The target was a bacterial BFD-like [2Fe-2S]-binding domain-containing protein: MKFDQLGSIDDVYVVCECMEVTFKEIMDAIKAGNCDLDSLMEATDAGTACGKCKSREDDPADERAIHLDEILAMAKAEGICKD

The starting binder was an antibody Fv, numbered here sequentially along each chain: VH: QVQLQQSGPGLVKPSGTLSLTCAVSGASISNSPEQSWVRQSPGRGLEWIGGILLEKFTTYSPSLKSRVTMSVDQPKNQFSLHLTSVTAADTAVYYCARGYQYLQYWGQGTLVTVSS VL: DIQLTQSPSSLSVSVGDRVTITCRASQAIKKYLAWYQQKPGKAPKLLLYAVDKLQSGVPSRFSGSGSGTDFTLTISSLQPEDFATYYCQHYGDRKFFGGGTKVEIK

The predicted pose of the binder on its target:
């Protein structure tokens, strides 16, 4: 599945298990202009509890497949976010 | 119709490497976000081994992480499992699977026996 | 890690019976729970995901419920093709399965 297709489908992939934030909710916030980690966390509450979904550095046991900073990097590479 | 066809040897020597391949037909690997491997034994039941999200991001079961690798071959529409340093405890039926975070489609299963 | 305890481990039932299988998690899990059916010599088949959402092609006699640590699979009127083993699964990035419940003909 393409990155942008996954980001448009409700309720199919949970990124932040501690706050129940889905891939779509994160992408919607990114498309709304929240293109850095702090604004994304504020808009979605993702990463504000256990923090493991923020980055691989915050997840040393590799308990999460993908992290907010990785999603942001992919969104920038796809032209959804401009730096 | 989406089908997952498994291949690989069913007999592996102790301390060897278990290698299995899952070929996807009826859909591209990229039509599902995650590809996974699961195994099943009479004594331990179903055990998730690991998965690959978006053909790139891997997670592995903590008990197997040091011995397992997974990969995707997008041109061949295949994904693979490698488990090193096998013992009799690794004897199981191995399944490939794909879907979202839950497992929608499963391969036919491969009995792998670890025996000298 | 999350442990899932299914009960009963097996049950003997007749066609037409209402069947209830429970799955208890060692800690609270939200909506990340699936149910699978497995027949001998076959791979598991997805029945339900997100506690109560029916996978496409699965008969409506299958339903799911629960929250927190306690979850239930219900078969409203057992059919001959429903004799199988049923597994619950917690899914996130890491996935954990219950021990199974074997549903047998009485």
């Amino acid at each position: 599945m393409k990155f942008d297709q996954l980001g448009s489908i409700d309720d199919v992939y949970v990124v932040c298990e501690c706050m129940e934030v889905t891939f779509k909710e994160i992408m919607d916030a990114i498309k709304a202009g929240n293109c850095d980690l702090d604004s994304l966390m504020e808009a979605t509450d993702a990463g504000t509890a256990c923090g493991k979904c923020k980055s691989r550095e915050d997840d040393p046991a590799d308990e999460r497949a993908i992290h907010l900073d990785e999603i942001l990097a992919m969104a920038k590479a796809e032209g959804i976010c401009k730096d | 119709q989406v089908q997952l066809q498994q291949s690989g040897p069913g007999l592996v020597k102790p301390s060897g490497t278990l290698s299995l391949t899952c070929a996807v037909s009826g859909a591209s690997i990229s039509n599902s976000p995650e590809q996974s491997w699961v195994r099943q034994s009479p004594g331990r039941g179903l055990e998730w081994i690991g998965g690959i999200l978006l053909e790139k991001f891997t997670t592995y079961s903590p008990s197997l992480k040091s011995r397992v690798t997974m990969s995707v071959d997008q041109p061949k529409n295949q994904f693979s499992l490698h488990l090193t340093s096998v013992t009799a405890a690794d004897t199981a039926v191995y399944y490939c699977a794909r879907g979202y975070q839950y497992l929608q489609y499963w391969g036919q299963g491969t009995l792998v026996t670890v025996s000298s | 890690d999350i442990q899932l305890t299914q009960s009963p481990s097996s049950l003997s039932v007749s066609v037409g019976d209402r069947v209830t299988i429970t799955c208890r998690a060692s800690q609270a899990i939200k909506k990340y729970l699936a149910w699978y059916q497995q027949k001998p010599g076959k791979a598991p088949k997805l029945l339900l995901y997100a506690v109560d959402k029916l996978q496409s092609g699965v008969p409506s006699r299958f339903s799911g419920s629960g929250s927190g640590t306690d979850f239930t699979l219900t078969i409203s009127s057992l059919q001959p093709e429903d004799f199988a083993t049923y597994y619950c699964q917690h899914y996130g990035d890491r996935k954990f399965f219950g021990g199974g419940t074997k549903v047998e003909i009485k």

The site on the target consisted mostly of loops. One stretch presented Val12, Tyr13 and Val14 among the acidic Asp11, Glu17 and Glu20, and another ran from Ala61 to Ile66. Helices contributed Leu6, Glu70 and Met74, and the N-terminal Met1 also took part. At the outset, the heavy chain covered much of the hydrophobic surface, while the light chain faced many of the charged residues. All structures and effects on binding described here were computed by a predictive model, and none was measured in a laboratory. Each step made a mutation in the best design so far, called the reference.

The first step changed light-chain aspartate 93, in CDR-L3, to glycine, and the result was far inferior by the score. The aspartate had formed hydrogen bonds to the target's Tyr13 and the backbone of Ala65, and had rested against Arg64 and Ala65. Its own backbone bonded to target Glu17, although this left like charges close together. With glycine, the complex could not be modelled reliably. Removing the side chain may have cost contacts and loosened the loop.

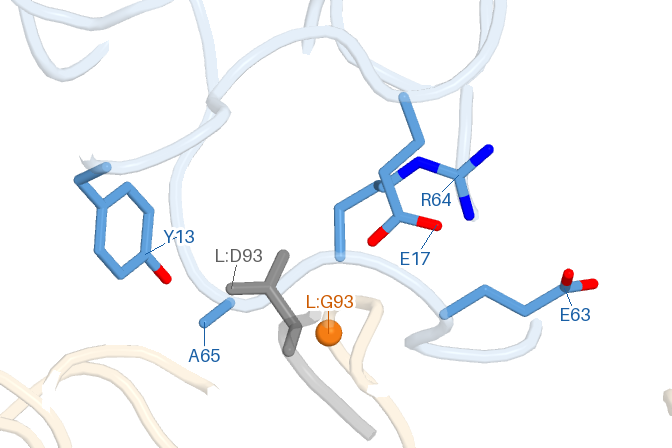
Light-chain aspartate 93 to glycine, with the old residue in gray, the new one in orange, and target Tyr13, Glu17, Arg64 and Ala65 in blue. Dashes in these pictures mark polar contacts in a single prediction; the text counts only contacts that most of the models share.

Mutating heavy-chain tyrosine 100 to aspartate was predicted to diminish binding. In CDR-H3, the aromatic ring had lain against target Val12, whereas the new carboxylate sat near target Asp10. Heavy-chain Pro33 also lost touch with target Leu6, while heavy-chain Leu54 reached target Ile9. The likely cost was the exchange of hydrophobic packing for charge repulsion.

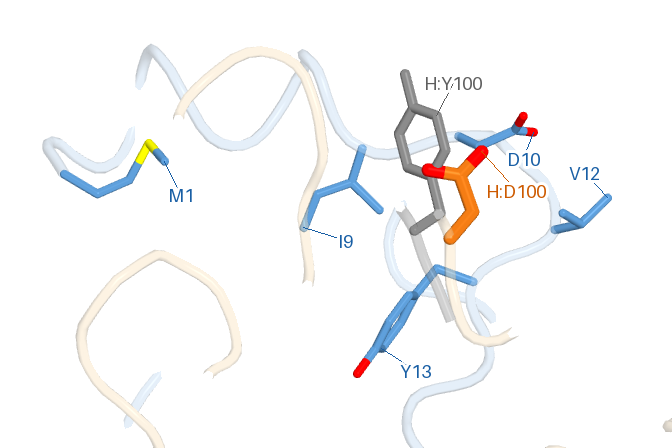
Heavy-chain tyrosine 100 to aspartate, with target Ile9, Asp10, Val12 and Tyr13.

The next mutation, light-chain aspartate 93 to phenylalanine, was computed to be highly unfavorable. No dependable binding geometry emerged, so the fate of the hydrogen bonds to target Tyr13, Glu17 and Ala65 could not be followed. A bulky nonpolar ring was plausibly a poor fit for such polar surroundings.

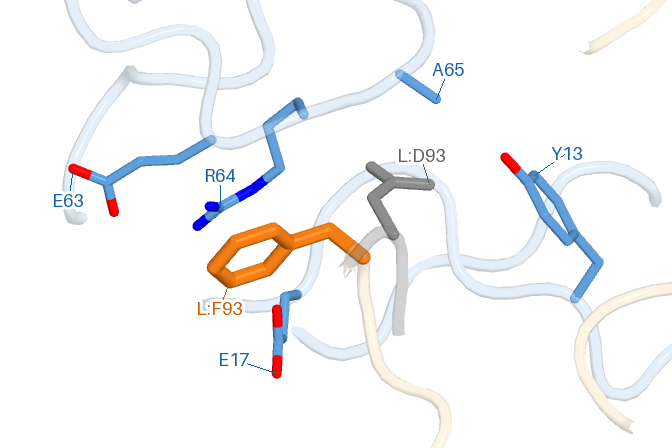
Light-chain aspartate 93 to phenylalanine, among target Tyr13, Glu17, Arg64 and Ala65.

Changing heavy-chain serine 32 to valine left predicted binding essentially unchanged. This CDR-H1 serine had only grazed target Met1, and the valine found no consistent partner, so there was apparently little to gain or lose. The starting design remained the reference.

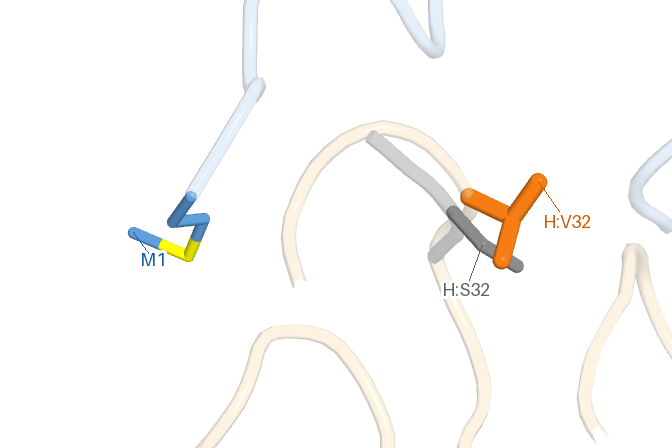
Heavy-chain serine 32 to valine, shown with target Met1.

In CDR-H3, heavy-chain glutamine 101 to asparagine was inferior by the score. Glutamine had packed against target Tyr13 and Val14 and formed a hydrogen bond to the Val14 backbone. Asparagine kept that bond and the Tyr13 contact but no longer packed against Val14. Meanwhile, light-chain Asp93 gained a salt bridge to target Arg64 and gave up its hold on Tyr13 and Ala65. An amide shorter by one methylene seemed to cover this surface less well.

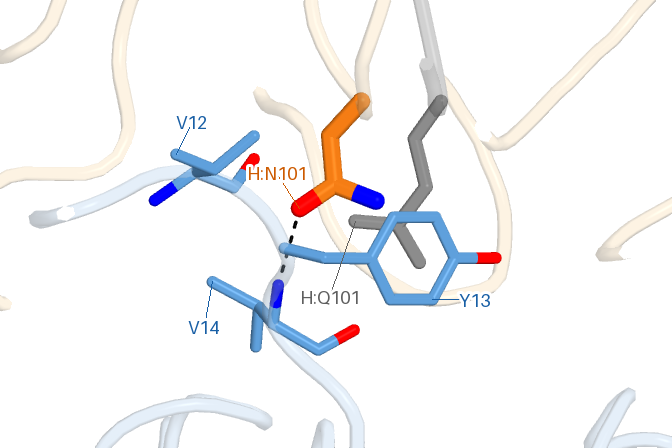
Heavy-chain glutamine 101 to asparagine, beside target Val12, Tyr13 and Val14.

The following step took light-chain aspartate 93 to serine and was predicted to boost binding. Serine preserved the bond from its backbone to target Glu17, the packing against Arg64 and Ala65, and the bond to the Ala65 backbone. The bond to target Tyr13 disappeared, but the encounter between like charges at Glu17 gave way to a hydrogen bond. Taken with glycine and phenylalanine, this suggested that the position suited a small, neutral, polar side chain, able to relieve repulsion while still supporting the loop. The Ser93 design became the reference.

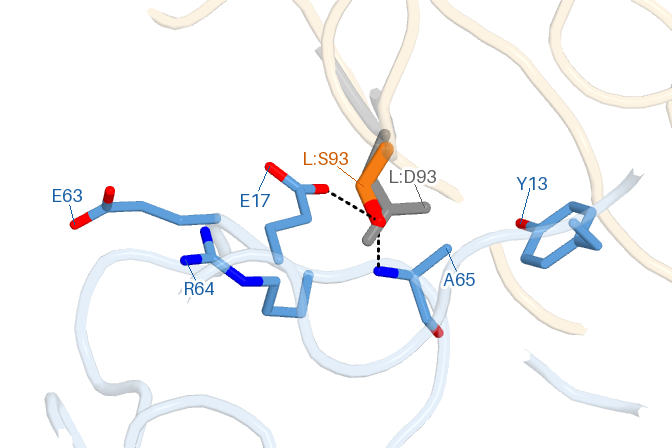
Light-chain aspartate 93 to serine, with target Tyr13, Glu17, Arg64 and Ala65.

On this background, heavy-chain glutamine 101 to asparagine was tried again and was computed to be unfavorable. The shorter residue lay against target Tyr13 and bonded to its backbone, losing both the packing and the hydrogen bond at Val14. A new contact between heavy-chain Tyr102 and target Val12 evidently did not compensate.

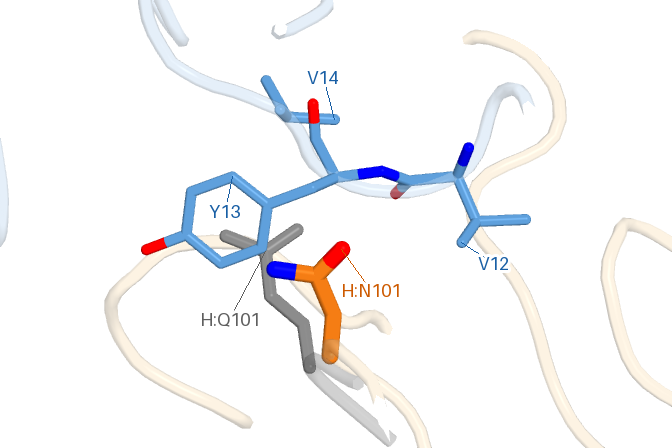
Heavy-chain glutamine 101 to asparagine, with target Val12, Tyr13 and Val14.

Heavy-chain asparagine 31 to valine was predicted to diminish binding sharply. The asparagine had merely brushed target Met1, but the valine settled against target Ser8 and the binder shifted. Heavy-chain Ser32, Leu54 and Tyr100 picked up contacts with target Ser8, Ile9 and Asp10, respectively. In exchange, heavy-chain Ser30 lost its main-chain hydrogen bond to target Met1, and heavy-chain Pro33 came away from Met1 and Leu6. A residue with little direct contact may thus have helped to position CDR-H1 at the target's N-terminus.

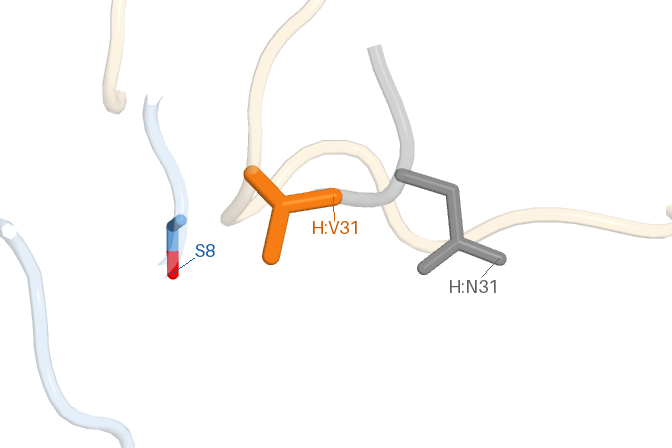
Heavy-chain asparagine 31 to valine near target Ser8, with the old binder superimposed on the new pose.

The design carrying heavy-chain glutamine 101 to tyrosine was far inferior to the reference by the score. Local contacts did not explain this, since tyrosine still packed against target Tyr13 and Val14 and bonded to the Val14 backbone. Farther away, however, heavy-chain Ser30 released target Met1, and heavy-chain Pro33 released Met1 and Leu6. Accommodating the larger ring may have unseated CDR-H1.

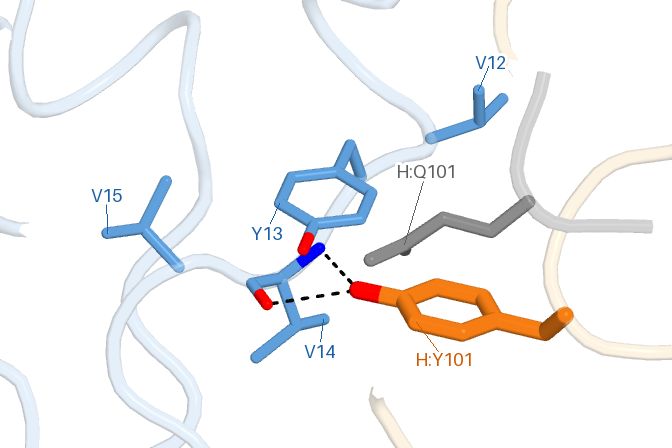
Heavy-chain glutamine 101 to tyrosine, alongside target Val12, Tyr13, Val14 and Val15.

Converting heavy-chain glutamine 101 to leucine was computed to be strongly unfavorable. Leucine leaned on target Val12 and Tyr13, but the packing and hydrogen bond at Val14 were gone, as were the contacts of heavy-chain Ser30 and Pro33 with target Met1. Although the neighboring target side chains were hydrophobic, their backbone offered a polar partner that a hydrocarbon side chain could not use, which probably contributed to the loss.

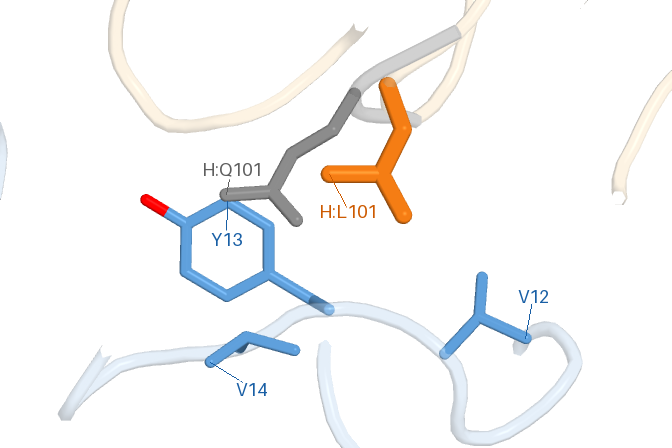
Heavy-chain glutamine 101 to leucine, with target Val12, Tyr13 and Val14.

A step in CDR-H2, heavy-chain phenylalanine 57 to asparagine, was predicted to diminish binding. The ring had nestled against target Ile66, Glu70 and Met74, whereas asparagine formed hydrogen bonds to Glu70 and the Ala65 backbone. The binder moved, bringing heavy-chain Ser30 to target Phe3 and Ser8 and heavy-chain Leu54 to target Ile9, while the CDR-H1 contacts with Met1 and Leu6 were lost. The new polar bonds appeared to be a poor return for uncovering a largely hydrophobic patch.

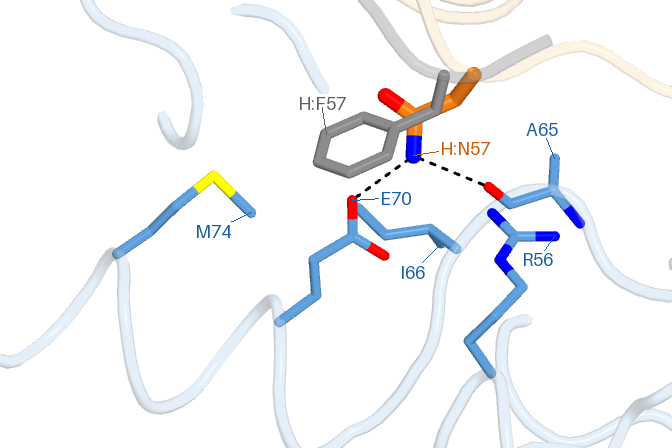
Heavy-chain phenylalanine 57 to asparagine, with target Ala65, Ile66, Glu70 and Met74.

Next came heavy-chain glutamine 101 to tryptophan, which was greatly inferior by the score. The indole covered target Tyr13 and Val14 without reproducing the hydrogen bond to the Val14 backbone. As with tyrosine, heavy-chain Ser30 and Pro33 lost their grip on the target's N-terminal segment, strengthening the inference that bulk here disturbed the wider fit.

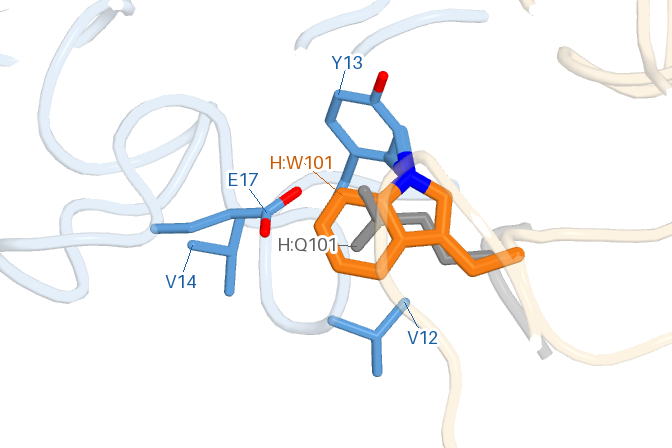
Heavy-chain glutamine 101 to tryptophan, near target Val12, Tyr13, Val14 and Glu17.

Mutation of heavy-chain serine 30 to aspartate was computed to be favorable. Both residues made the same backbone-to-backbone hydrogen bond with target Met1, so the direct contacts offered no explanation. The added interaction lay in CDR-L2, where light-chain Lys53 formed a salt bridge with target Asp11. A subtle change in seating was one possible cause, and attraction to the target's positive amino terminus was another, though neither was established. The design with heavy-chain Asp30 and light-chain Ser93 became the reference.

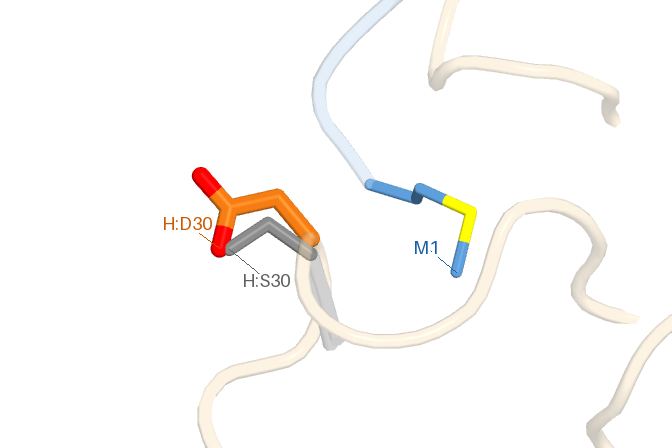
Heavy-chain serine 30 to aspartate, beside target Met1.

Changing heavy-chain threonine 59 to tyrosine, in CDR-H2, was predicted to diminish binding greatly. Threonine had only skimmed target Asp62, Arg64 and Ala65. Tyrosine pressed against Arg64 and Ala65 and bonded to the Glu63 backbone, and heavy-chain Leu54 gained contact with target Met1. However, light-chain Arg94 lost its hydrogen bond to the backbone of target Ala61. The ring may have crowded a loop already engaged by the light chain, although the contacts did not fully account for so large a penalty.

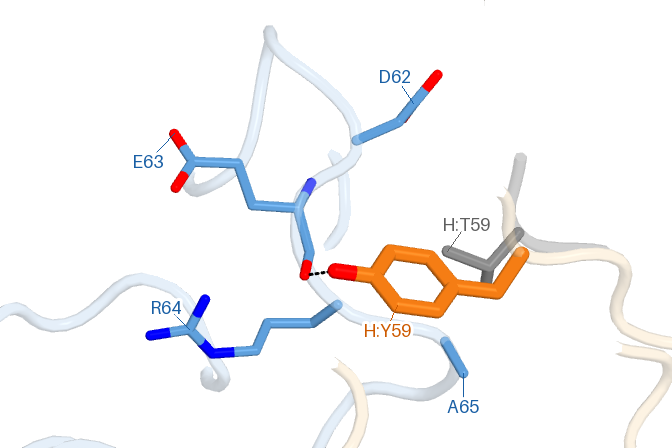
Heavy-chain threonine 59 to tyrosine, with target Asp62, Glu63, Arg64 and Ala65.

When heavy-chain glutamine 101 to asparagine was applied to the updated reference, it was computed to be highly unfavorable. Here glutamine had also shared a main-chain hydrogen bond with target Val12. Asparagine lost this and the packing against Val14, while retaining the Tyr13 contact and the bond to the Val14 backbone. The salt bridge from light-chain Lys53 to target Asp11 vanished too. Loss of Val14 packing was common to every background in which asparagine was tried.

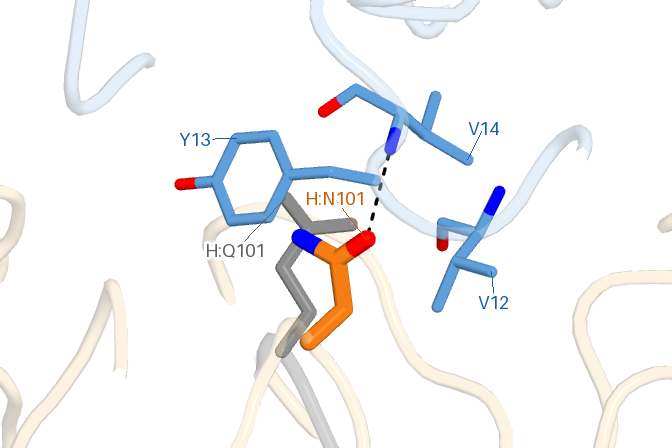
Heavy-chain glutamine 101 to asparagine, shown with target Val12, Tyr13 and Val14.

Heavy-chain leucine 53 to isoleucine gave a design far inferior by the score. This CDR-H2 leucine had spanned target Tyr13, Ala65 and Ile66, but its isomer no longer reached Ile66. Heavy-chain Pro33, Thr59 and Tyr100 gained contacts with target Tyr13, Ala65 and Asp10, respectively, while light-chain Lys31 and Lys53 lost their salt bridges to target Asp11. Moving the branch point toward the backbone seemed enough to alter the fit of both chains.

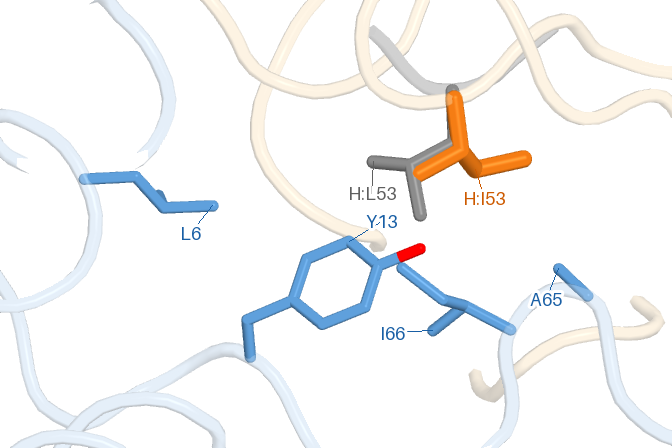
Heavy-chain leucine 53 to isoleucine, among target Leu6, Tyr13, Ala65 and Ile66.

The best design overall combined light-chain aspartate 93 to serine with heavy-chain serine 30 to aspartate. It was far superior to the starting design by the score, and its interface was predicted with moderate confidence.

Its sequence was: VH: QVQLQQSGPGLVKPSGTLSLTCAVSGASIDNSPEQSWVRQSPGRGLEWIGGILLEKFTTYSPSLKSRVTMSVDQPKNQFSLHLTSVTAADTAVYYCARGYQYLQYWGQGTLVTVSS VL: DIQLTQSPSSLSVSVGDRVTITCRASQAIKKYLAWYQQKPGKAPKLLLYAVDKLQSGVPSRFSGSGSGTDFTLTISSLQPEDFATYYCQHYGSRKFFGGGTKVEIK

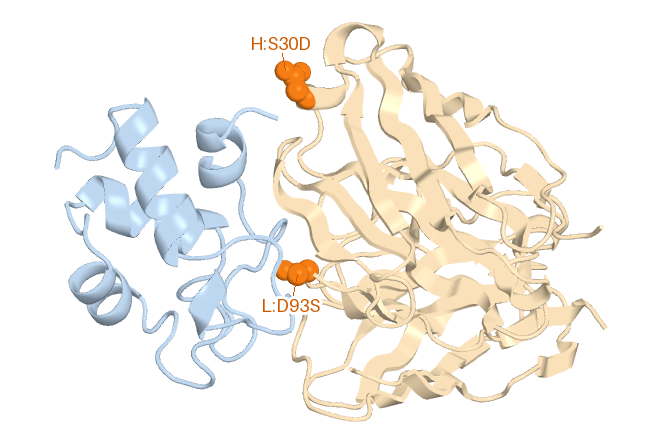
The whole final complex, with the target in pale blue, the binder in pale orange, and side chains that differ from the start as orange spheres.

The predictions favored a binder that held both of the target's main loop segments while staying seated on its N-terminus. At heavy-chain 101 they preferred glutamine, long enough to pack against target Tyr13 and Val14 and able to bond to the backbone there, over every shorter, nonpolar or aromatic alternative tried. They favored leucine at heavy-chain 53, linking target Tyr13 with Ala65 and Ile66, and aromatic rings at heavy-chain 57 and 100, over the patches around target Met74 and Val12. In CDR-H1, the preferred arrangement had heavy-chain Asp30, Asn31 and Pro33, with the loop resting on target Met1 and Leu6.

In the light chain, the predictions favored a small, neutral hydrogen-bonding residue at position 93. The best model also paired light-chain Lys30 with target Glu20, light-chain Lys31 and Lys53 with target Asp11, and light-chain Arg94 with the backbone of target Ala61, although these positions were never varied. The predictions weighed against acidic side chains beside target Asp10 or Glu17, glycine or phenylalanine at light-chain 93, a large ring at heavy-chain 59, and mutations that gained contacts elsewhere while drawing CDR-H1 away from target Met1.